Redesigning a minibinder against a Bacillaceae transposase

A leucine projects from a helix of the target, a transposase family protein from Bacillaceae, and the side chains of an 81-residue minibinder gather around it. All structures and binding changes here are computed predictions, not laboratory measurements.

Target: MNCTQNRKIEQVTDQTLVIGMDIAKQKHFAAMVDARGRELKKRFPVFQSRAGFEQFYALIQEAMREFGKTEVIVGIEPTGHYWLNLAYFLEEKGIPLVMVNPMHVKRSKELDDNLPTKHDAKDALVIARLVKDGRFSYPPAFSTRWKRNCGQEARFESH

Starting binder: EDELYFSDEELEEFYEYIYEYAKDRGIFDFDEEDLTEEANEEAYQFYADLTRLYAKGYAVKKKNGNSNLKELFKKILEKLQ

Predicted structure:
């Protein structure tokens, strides 16, 4: 939808630290890019623990200072349920989380040449670049923000 | 003190409940359905929001000592109408 796409594009500016995360049971991987999709630092693991999440938060703050970013957005591929603890942590810290469609991730990896799909750090970078291109969905807030998602209401009525 | 918001067991229970709800309404299973890109994205967004809403309600239940997850799930689902 045009209004949803325009808002997504406008969310990523030169002031935005864009993060893509590949979700796993015990160890996630994170990639940080700028608005052009340029990788800002070496991809790194984020362990599935409070200590791991606090370290991730510290790395975000450090990157924002180092690269002059005033906003941050984290994108994930929401597979299974291992992302839920991370999502709750990011909400607690006030960091926006967005969802990238698994079909888009698979398609983008195939277009990126013959890079092995086994490399978890590579998937994080693909996800980050999809986010900077506006290829994501906002999670609607059932309690307060469901109706702000331009496309969400119409799809649920068809069931 | 260093605990995450949910144990592995709590996550499995929540996932099974939400999965059955979504499957019963035809929302789930993007790999088995050849959905349009827009429909697939919206189904994922719905699932993610339902999961997040449940998790918020579960954290409130855990804080207040309420152990009736079935009634909590019903209240959450009623808000989706």

That leucine is target Leu84. Each mutant is made from, and compared with, the best design so far, called the reference.

1. Problem: Should the L11F mutant be considered a downgrade from the reference? Solution: Yes, a predicted downgrade. Binder Leu11, in helix 1, rests against target His81 and Leu84. With phenylalanine there, the binder cannot be placed reliably, perhaps because the rigid ring fits poorly in a space that suits leucine.

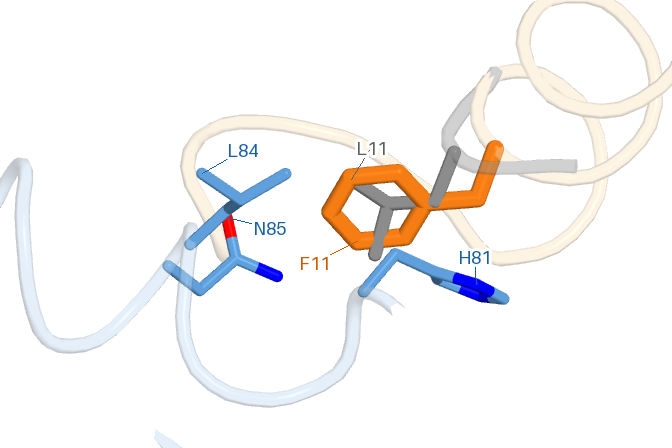
L11F, with the old side chain gray, the new one orange, and target His81, Leu84 and Asn85 blue. These views use one predicted model apiece and draw its polar contacts as dashes; only those that persist from model to model count as bonds in the text.

2. Problem: Is predicted binding preserved, improved or reduced following E1K/A39V/F46L/L50K? Solution: Reduced. Binder Glu1 only grazes target Arg50, and the other replaced residues have no consistent target partner. The mutant yields no trustworthy complex, and the contacts do not explain why.

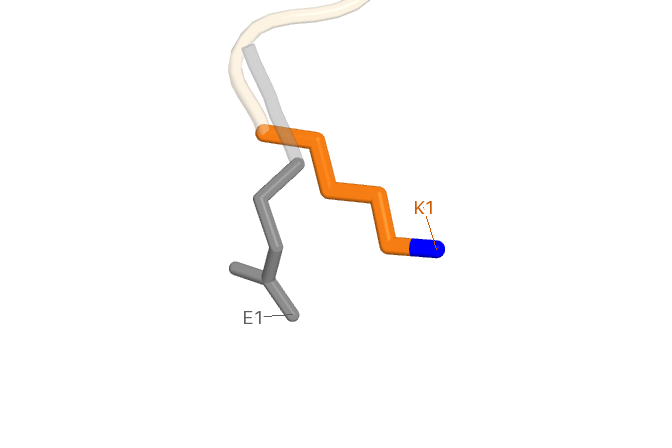
E1K, with no target residue near enough to draw.

3. Problem: Does Y15F/E38K/F46M/R52H compromise recognition of the target? Solution: No, predicted recognition is about the same, and the reference stays. Binder Arg52 forms a salt bridge with target Glu91, whereas His52 lies along target Pro139 to Phe142, possibly an even trade. Binder Phe15 keeps the tyrosine's contacts with target Gly80 and His81, while positions 38 and 46 remain disengaged.

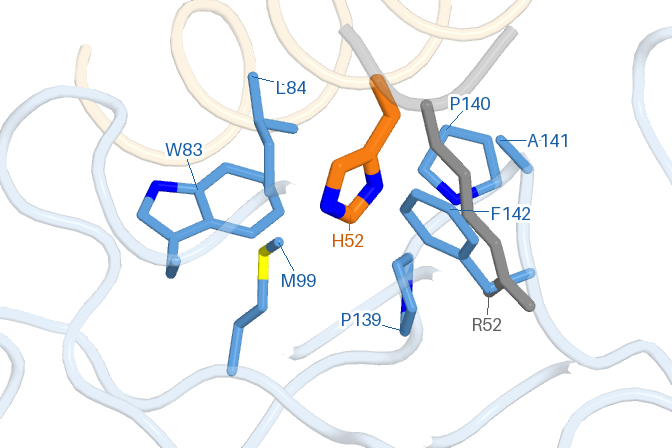
R52H with target Trp83, Leu84, Met99 and Pro139 to Phe142.

4. Problem: Is D2N/N40Y/Y44V/A48S a step down from the reference? Solution: No, a large predicted upgrade, and it becomes the reference. The binder shifts, and its Tyr40 replaces a hydrogen bond to target Asn101 with one to the Val100 backbone, while lying against Val100, Asn101 and Pro102. Binder Asn2 bonds to the backbones of target Arg50 and Ala51. Binder position 44 moves from target Pro78 and Pro102 to Ser137, and position 48 from target Met99 to Pro139 and Pro140. The broad ring and added backbone bonds plausibly help, but no replacement can be credited alone.

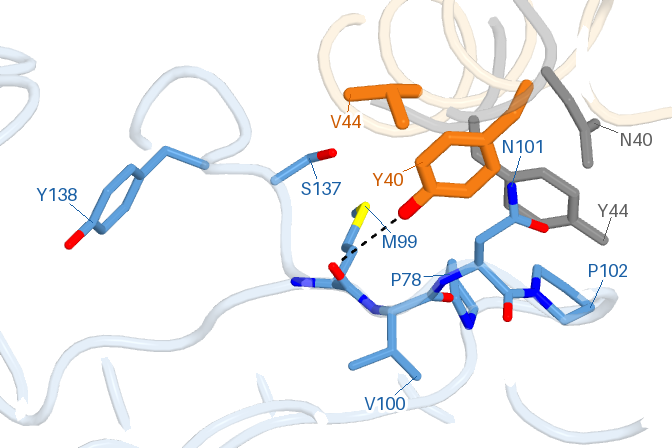
N40Y/Y44V with target Pro78, Met99 to Pro102, Ser137 and Tyr138.

5. Problem: Does N2E/E20K/T51F/A55K preserve, improve or reduce binding? Solution: Predicted binding is greatly reduced. Binder Glu2 loses the bonds to target Arg50 and Ala51. Binder Phe51 leaves target Trp83 for Leu84, Ala87 and Tyr88, and binder Lys55 leaves target Phe142 for Tyr88 and a salt bridge with Glu91. Position 20 makes no lasting contact. New contacts evidently do not guarantee a gain, though the responsible replacement is unclear.

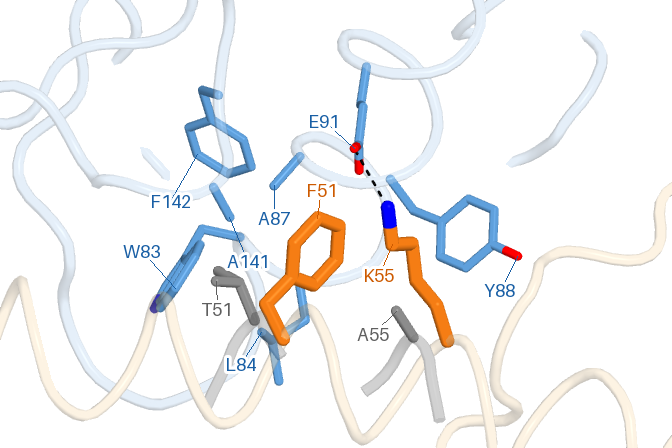
T51F/A55K with target Trp83, Leu84, Ala87, Tyr88, Glu91 and Phe142.

6. Problem: Does E1W/L4D/E12H/Y54W compromise recognition? Solution: Yes, predicted recognition suffers severely, and no dependable complex emerges. In the reference, binder Leu4 nestles against target Gln48, Ser49, Phe53 and Asn85. Binder Glu12 hydrogen-bonds to target His81, and binder Tyr54 to target Asn85. Burying a charge at position 4 or disturbing those bonds could each be costly.

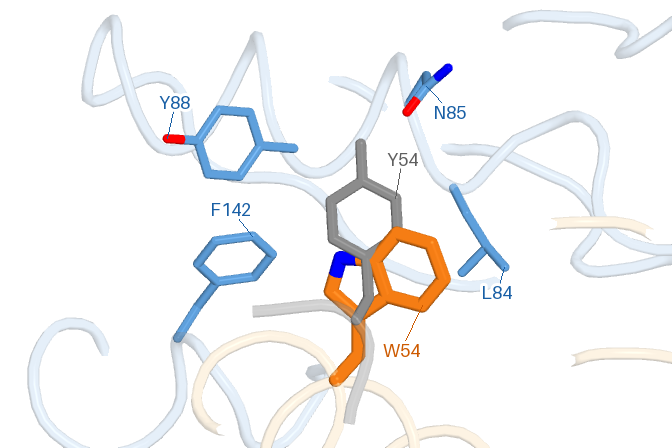
Y54W with target Leu84, Asn85, Tyr88 and Phe142.

7. Problem: Should Y5F/Y15F/S48R/A55G count as a downgrade? Solution: Yes, a large predicted downgrade. Lacking the hydroxyl, binder Phe5 loses the hydrogen bonds to target Arg50 and Glu92, and neighbouring binder Asn2 and Glu3 lose bonds too. Binder Gly55 scarcely reaches target Phe142. Phe15 keeps its contacts and Arg48 adds a bond to the backbone of target Tyr138, so the loosened N-terminal loop is a plausible cause.

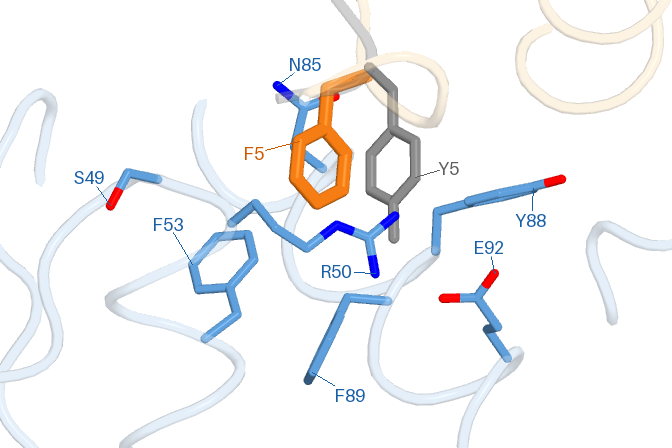
Y5F with target Arg50, Asn85, Tyr88, Phe89 and Glu92.

8. Problem: Is binding preserved, improved or reduced following D8N? Solution: Improved in the prediction, and this mutant becomes the reference. Binder Asp8 only brushes target Lys25, whereas Asn8 hydrogen-bonds to its backbone and leans on target Tyr82. This lone replacement earns the credit. A neutral amide can donate a hydrogen bond and is easier to bury than a carboxylate, which probably suits this spot.

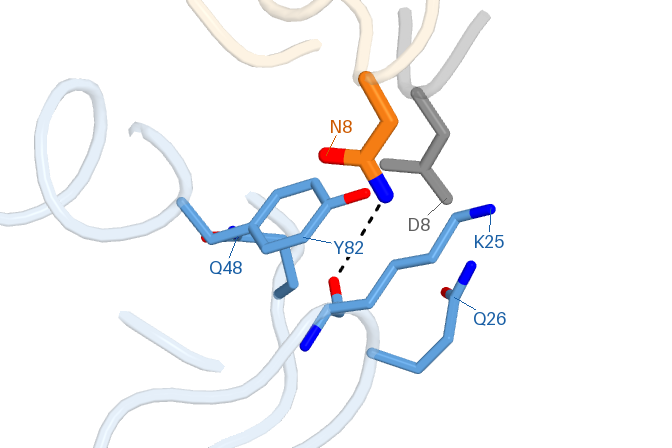
D8N with target Lys25, Gln26, Gln48 and Tyr82.

9. Problem: Does N2S/E3D/Y47A/Y54H impair recognition? Solution: Yes, predicted recognition falls sharply. In the reference, binder Asn2 bonds to target Arg50 and Ala51, binder Tyr47 meets target Pro78, Trp83 and Met99, and binder Tyr54 meets target Leu84, Asn85 and Tyr88. The mutant's placement is too uncertain to show which change matters.

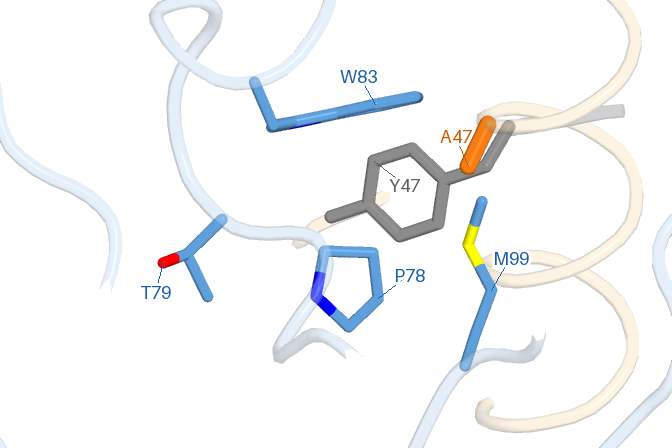
Y47A with target Pro78, Thr79, Trp83 and Met99.

10. Problem: Is L11N/I27L/Y40Q/L80E a downgrade from the reference? Solution: Yes, a steep predicted one. The binder shifts, and its Gln40 merely skims target Asn101 and Met103, where Tyr40 covers target Val100 to Pro102 and bonds to the Met99 backbone. Binder Glu80 loses the leucine's contact with target Phe156. Binder Asn11 still meets target Leu84, and position 27 stays unengaged. Losing nonpolar packing may explain the decline.

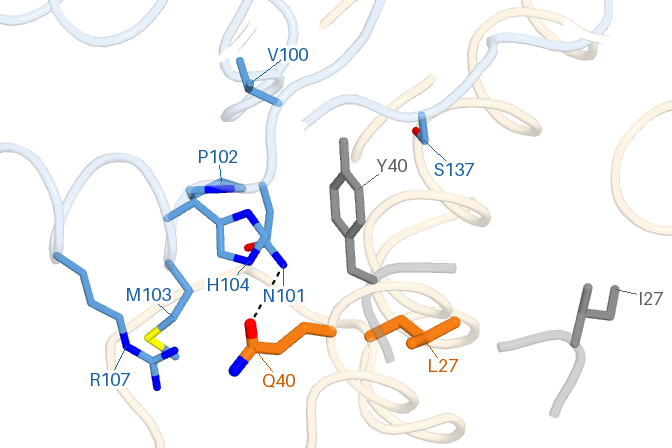
Y40Q/I27L with target Val100 to His104, Arg107 and Ser137.

11. Problem: Does T51P preserve, improve or reduce binding? Solution: Predicted binding is greatly reduced. Binder Pro51 keeps target Trp83 and Phe142 and adds Leu84, but the binder moves and its distant Asn2 loses its bonds to target Arg50 and Ala51. Proline lacks the backbone hydrogen that a helix needs, so it may distort helix 2.

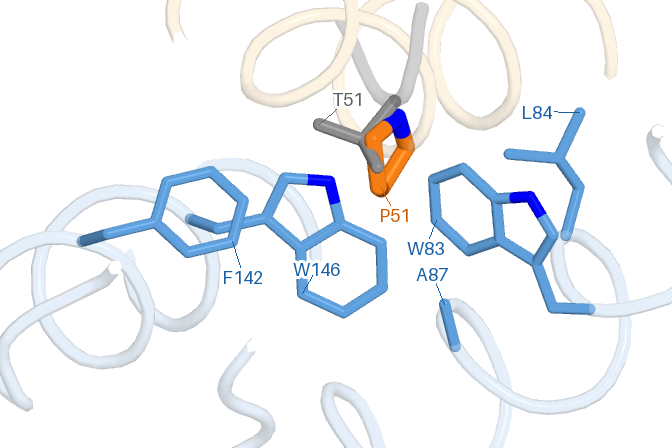
T51P, with the old binder overlaid on the new pose, beside target Trp83, Leu84, Ala87, Phe142 and Trp146.

12. Problem: Does L11K/Y47V/L53F/L77M compromise recognition? Solution: Yes, heavily in the prediction, leaving no credible bound arrangement. Binder Lys11 puts a charge where leucine meets target Leu84, a likely mismatch. Binder Val47 lacks the tyrosine hydroxyl available to the target Pro78 backbone, while positions 53 and 77 have little contact to lose. These effects cannot be separated.

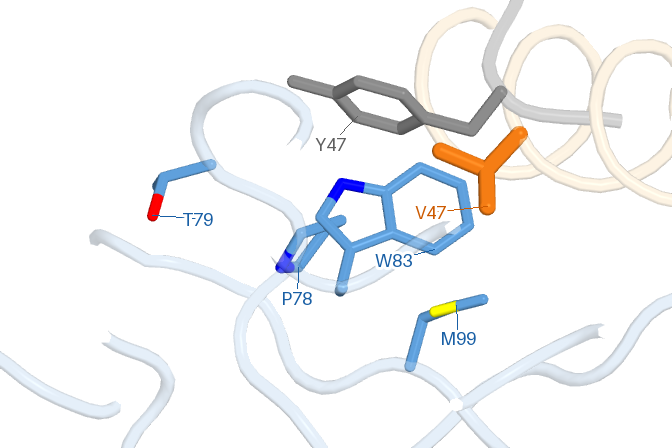
Y47V with target Pro78, Thr79, Trp83 and Met99.

13. Problem: Should F6L/A43M/Y47A/T51F be considered a downgrade? Solution: No, a predicted upgrade, and it becomes the reference. Binder Phe51 gives up target Phe142 but spans Trp83, Leu84, Ala87, Tyr88 and Glu91. Binder Ala47 still meets target Pro78, Trp83 and Met99, Leu6 keeps the backbone bond to target Asn85, and Met43 hardly engages. The binder resettles, bringing its Tyr21 onto target Trp146 and its Ile27 and Phe28 onto target Arg145. T51F and Y47A each appear in an earlier losing mutant. They sit one helical turn apart, so shrinking one side chain may make room for the other, although no mutant isolates the pair.

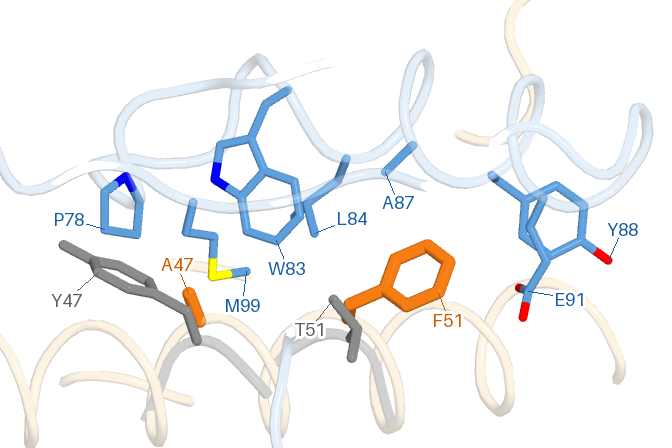
T51F/Y47A with target Pro78, Trp83, Leu84, Ala87, Tyr88, Glu91 and Met99.

14. Problem: Is binding preserved, improved or reduced after N2K/E3R/Y5I/E12Q? Solution: Much reduced, by prediction. Binder Arg3 gains a salt bridge with target Glu91, and Gln12 a hydrogen bond to target His81. However, Lys2 leaves target Ala51, Ile5 loses target Tyr88, Phe89 and Glu92, and the shifted binder's Leu4 leaves target Gln48, Ser49 and Phe53. The new polar contacts apparently cannot repay the loop's lost fit.

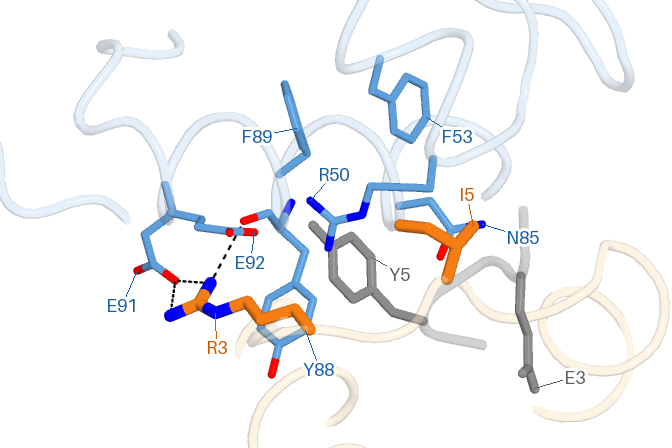
Y5I/E3R with target Arg50, Phe53, Asn85, Tyr88, Phe89, Glu91 and Glu92.

15. Problem: Does R25E/Y40K/A47I/Y58Q impair recognition? Solution: Yes, predicted recognition drops markedly. Binder Lys40 abandons the target patch around Pro102, and binder Gln58 loses the tyrosine's bond to target Arg50 and contact with Tyr88. As the binder shifts, its Ile47 meets target Leu84 instead of Pro78, Trp83 and Met99, while position 25 stays uninvolved. Losing both rings and crowding position 47 may all contribute.

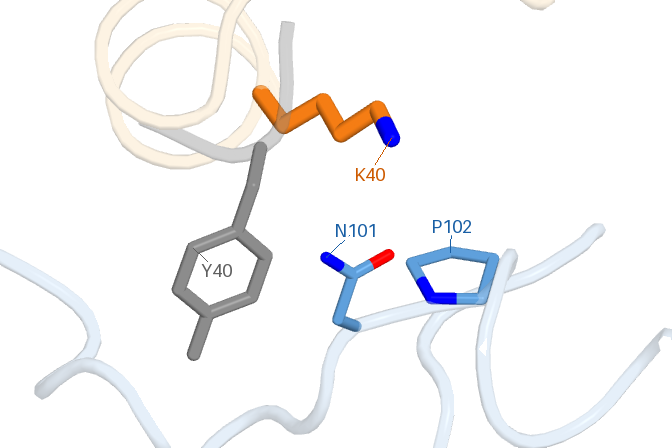
Y40K, with the old binder overlaid on the new pose, beside target Asn101 and Pro102.

16. Problem: Is L50I a step down from the reference? Solution: Yes, a large predicted step down. Binder Ile50 keeps target Leu84 and adds Trp83, so local contacts do not explain it. Farther away, despite some gains, binder Asn8 loses target Lys25 and Tyr82, and binder Ile18 loses target Trp146. Isoleucine branches closer to the backbone than leucine and may disturb how the helices pack.

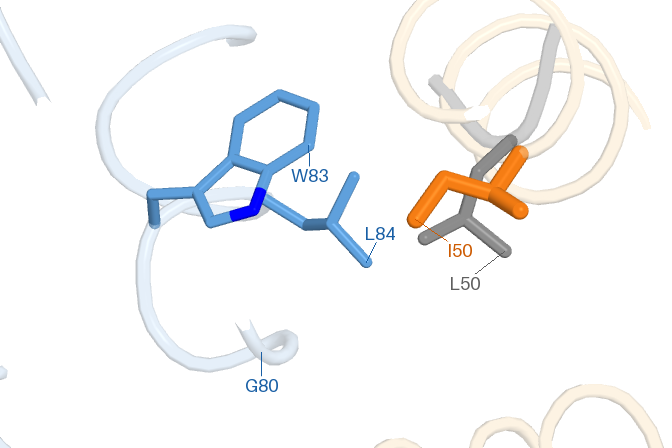
L50I with target Gly80, Trp83 and Leu84.

The best design is mutant 13, which carries D2N/N40Y/Y44V/A48S, D8N and F6L/A43M/Y47A/T51F. It is predicted to bind far better than the starting binder, with a confidently modelled interface.

Final binder: ENELYLSNEELEEFYEYIYEYAKDRGIFDFDEEDLTEEAYEEMVQFASDLFRLYAKGYAVKKKNGNSNLKELFKKILEKLQ

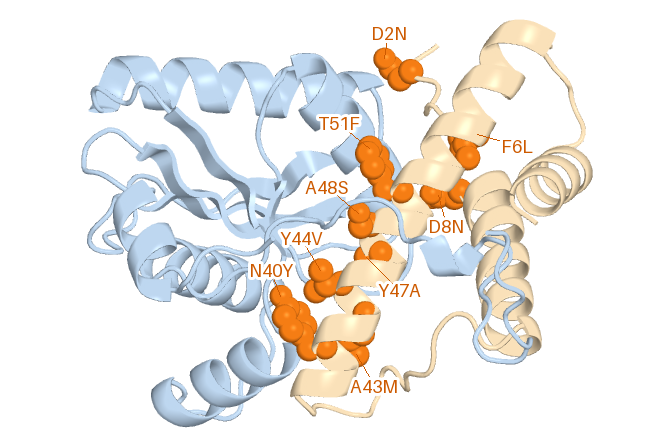
The final complex, with the target pale blue, the binder pale orange, and side chains that differ from the start as orange spheres.

The predictions favor a nonpolar collar around target Leu84, formed by binder Leu11, Phe14, Leu50, Phe51 and Tyr54, with a small Ala47 beside the large Phe51. In the binder's N-terminal loop, they favor a hydrophobic Leu4 against target Phe53, Tyr5 bonding to target Glu92, and backbone bonds to target Arg50 and Asn85. Binder position 8 does better with a neutral amide facing target Lys25, and the better designs lay Tyr40 across target Val100 to Pro102. Nonpolar and aromatic binder residues, including Tyr21, Phe28, Leu53 and Leu80, surround target Trp146.

On the evidence of single replacements, the predictions disfavor phenylalanine at binder position 11, isoleucine at 50 and proline at 51. Less certainly, from combined replacements, they disfavor charges at 4, 11 or 40 and removing the tyrosines at 5, 40, 54 or 58. They also give no reason to pursue a salt bridge to target Glu91 at the expense of the N-terminal loop's fit.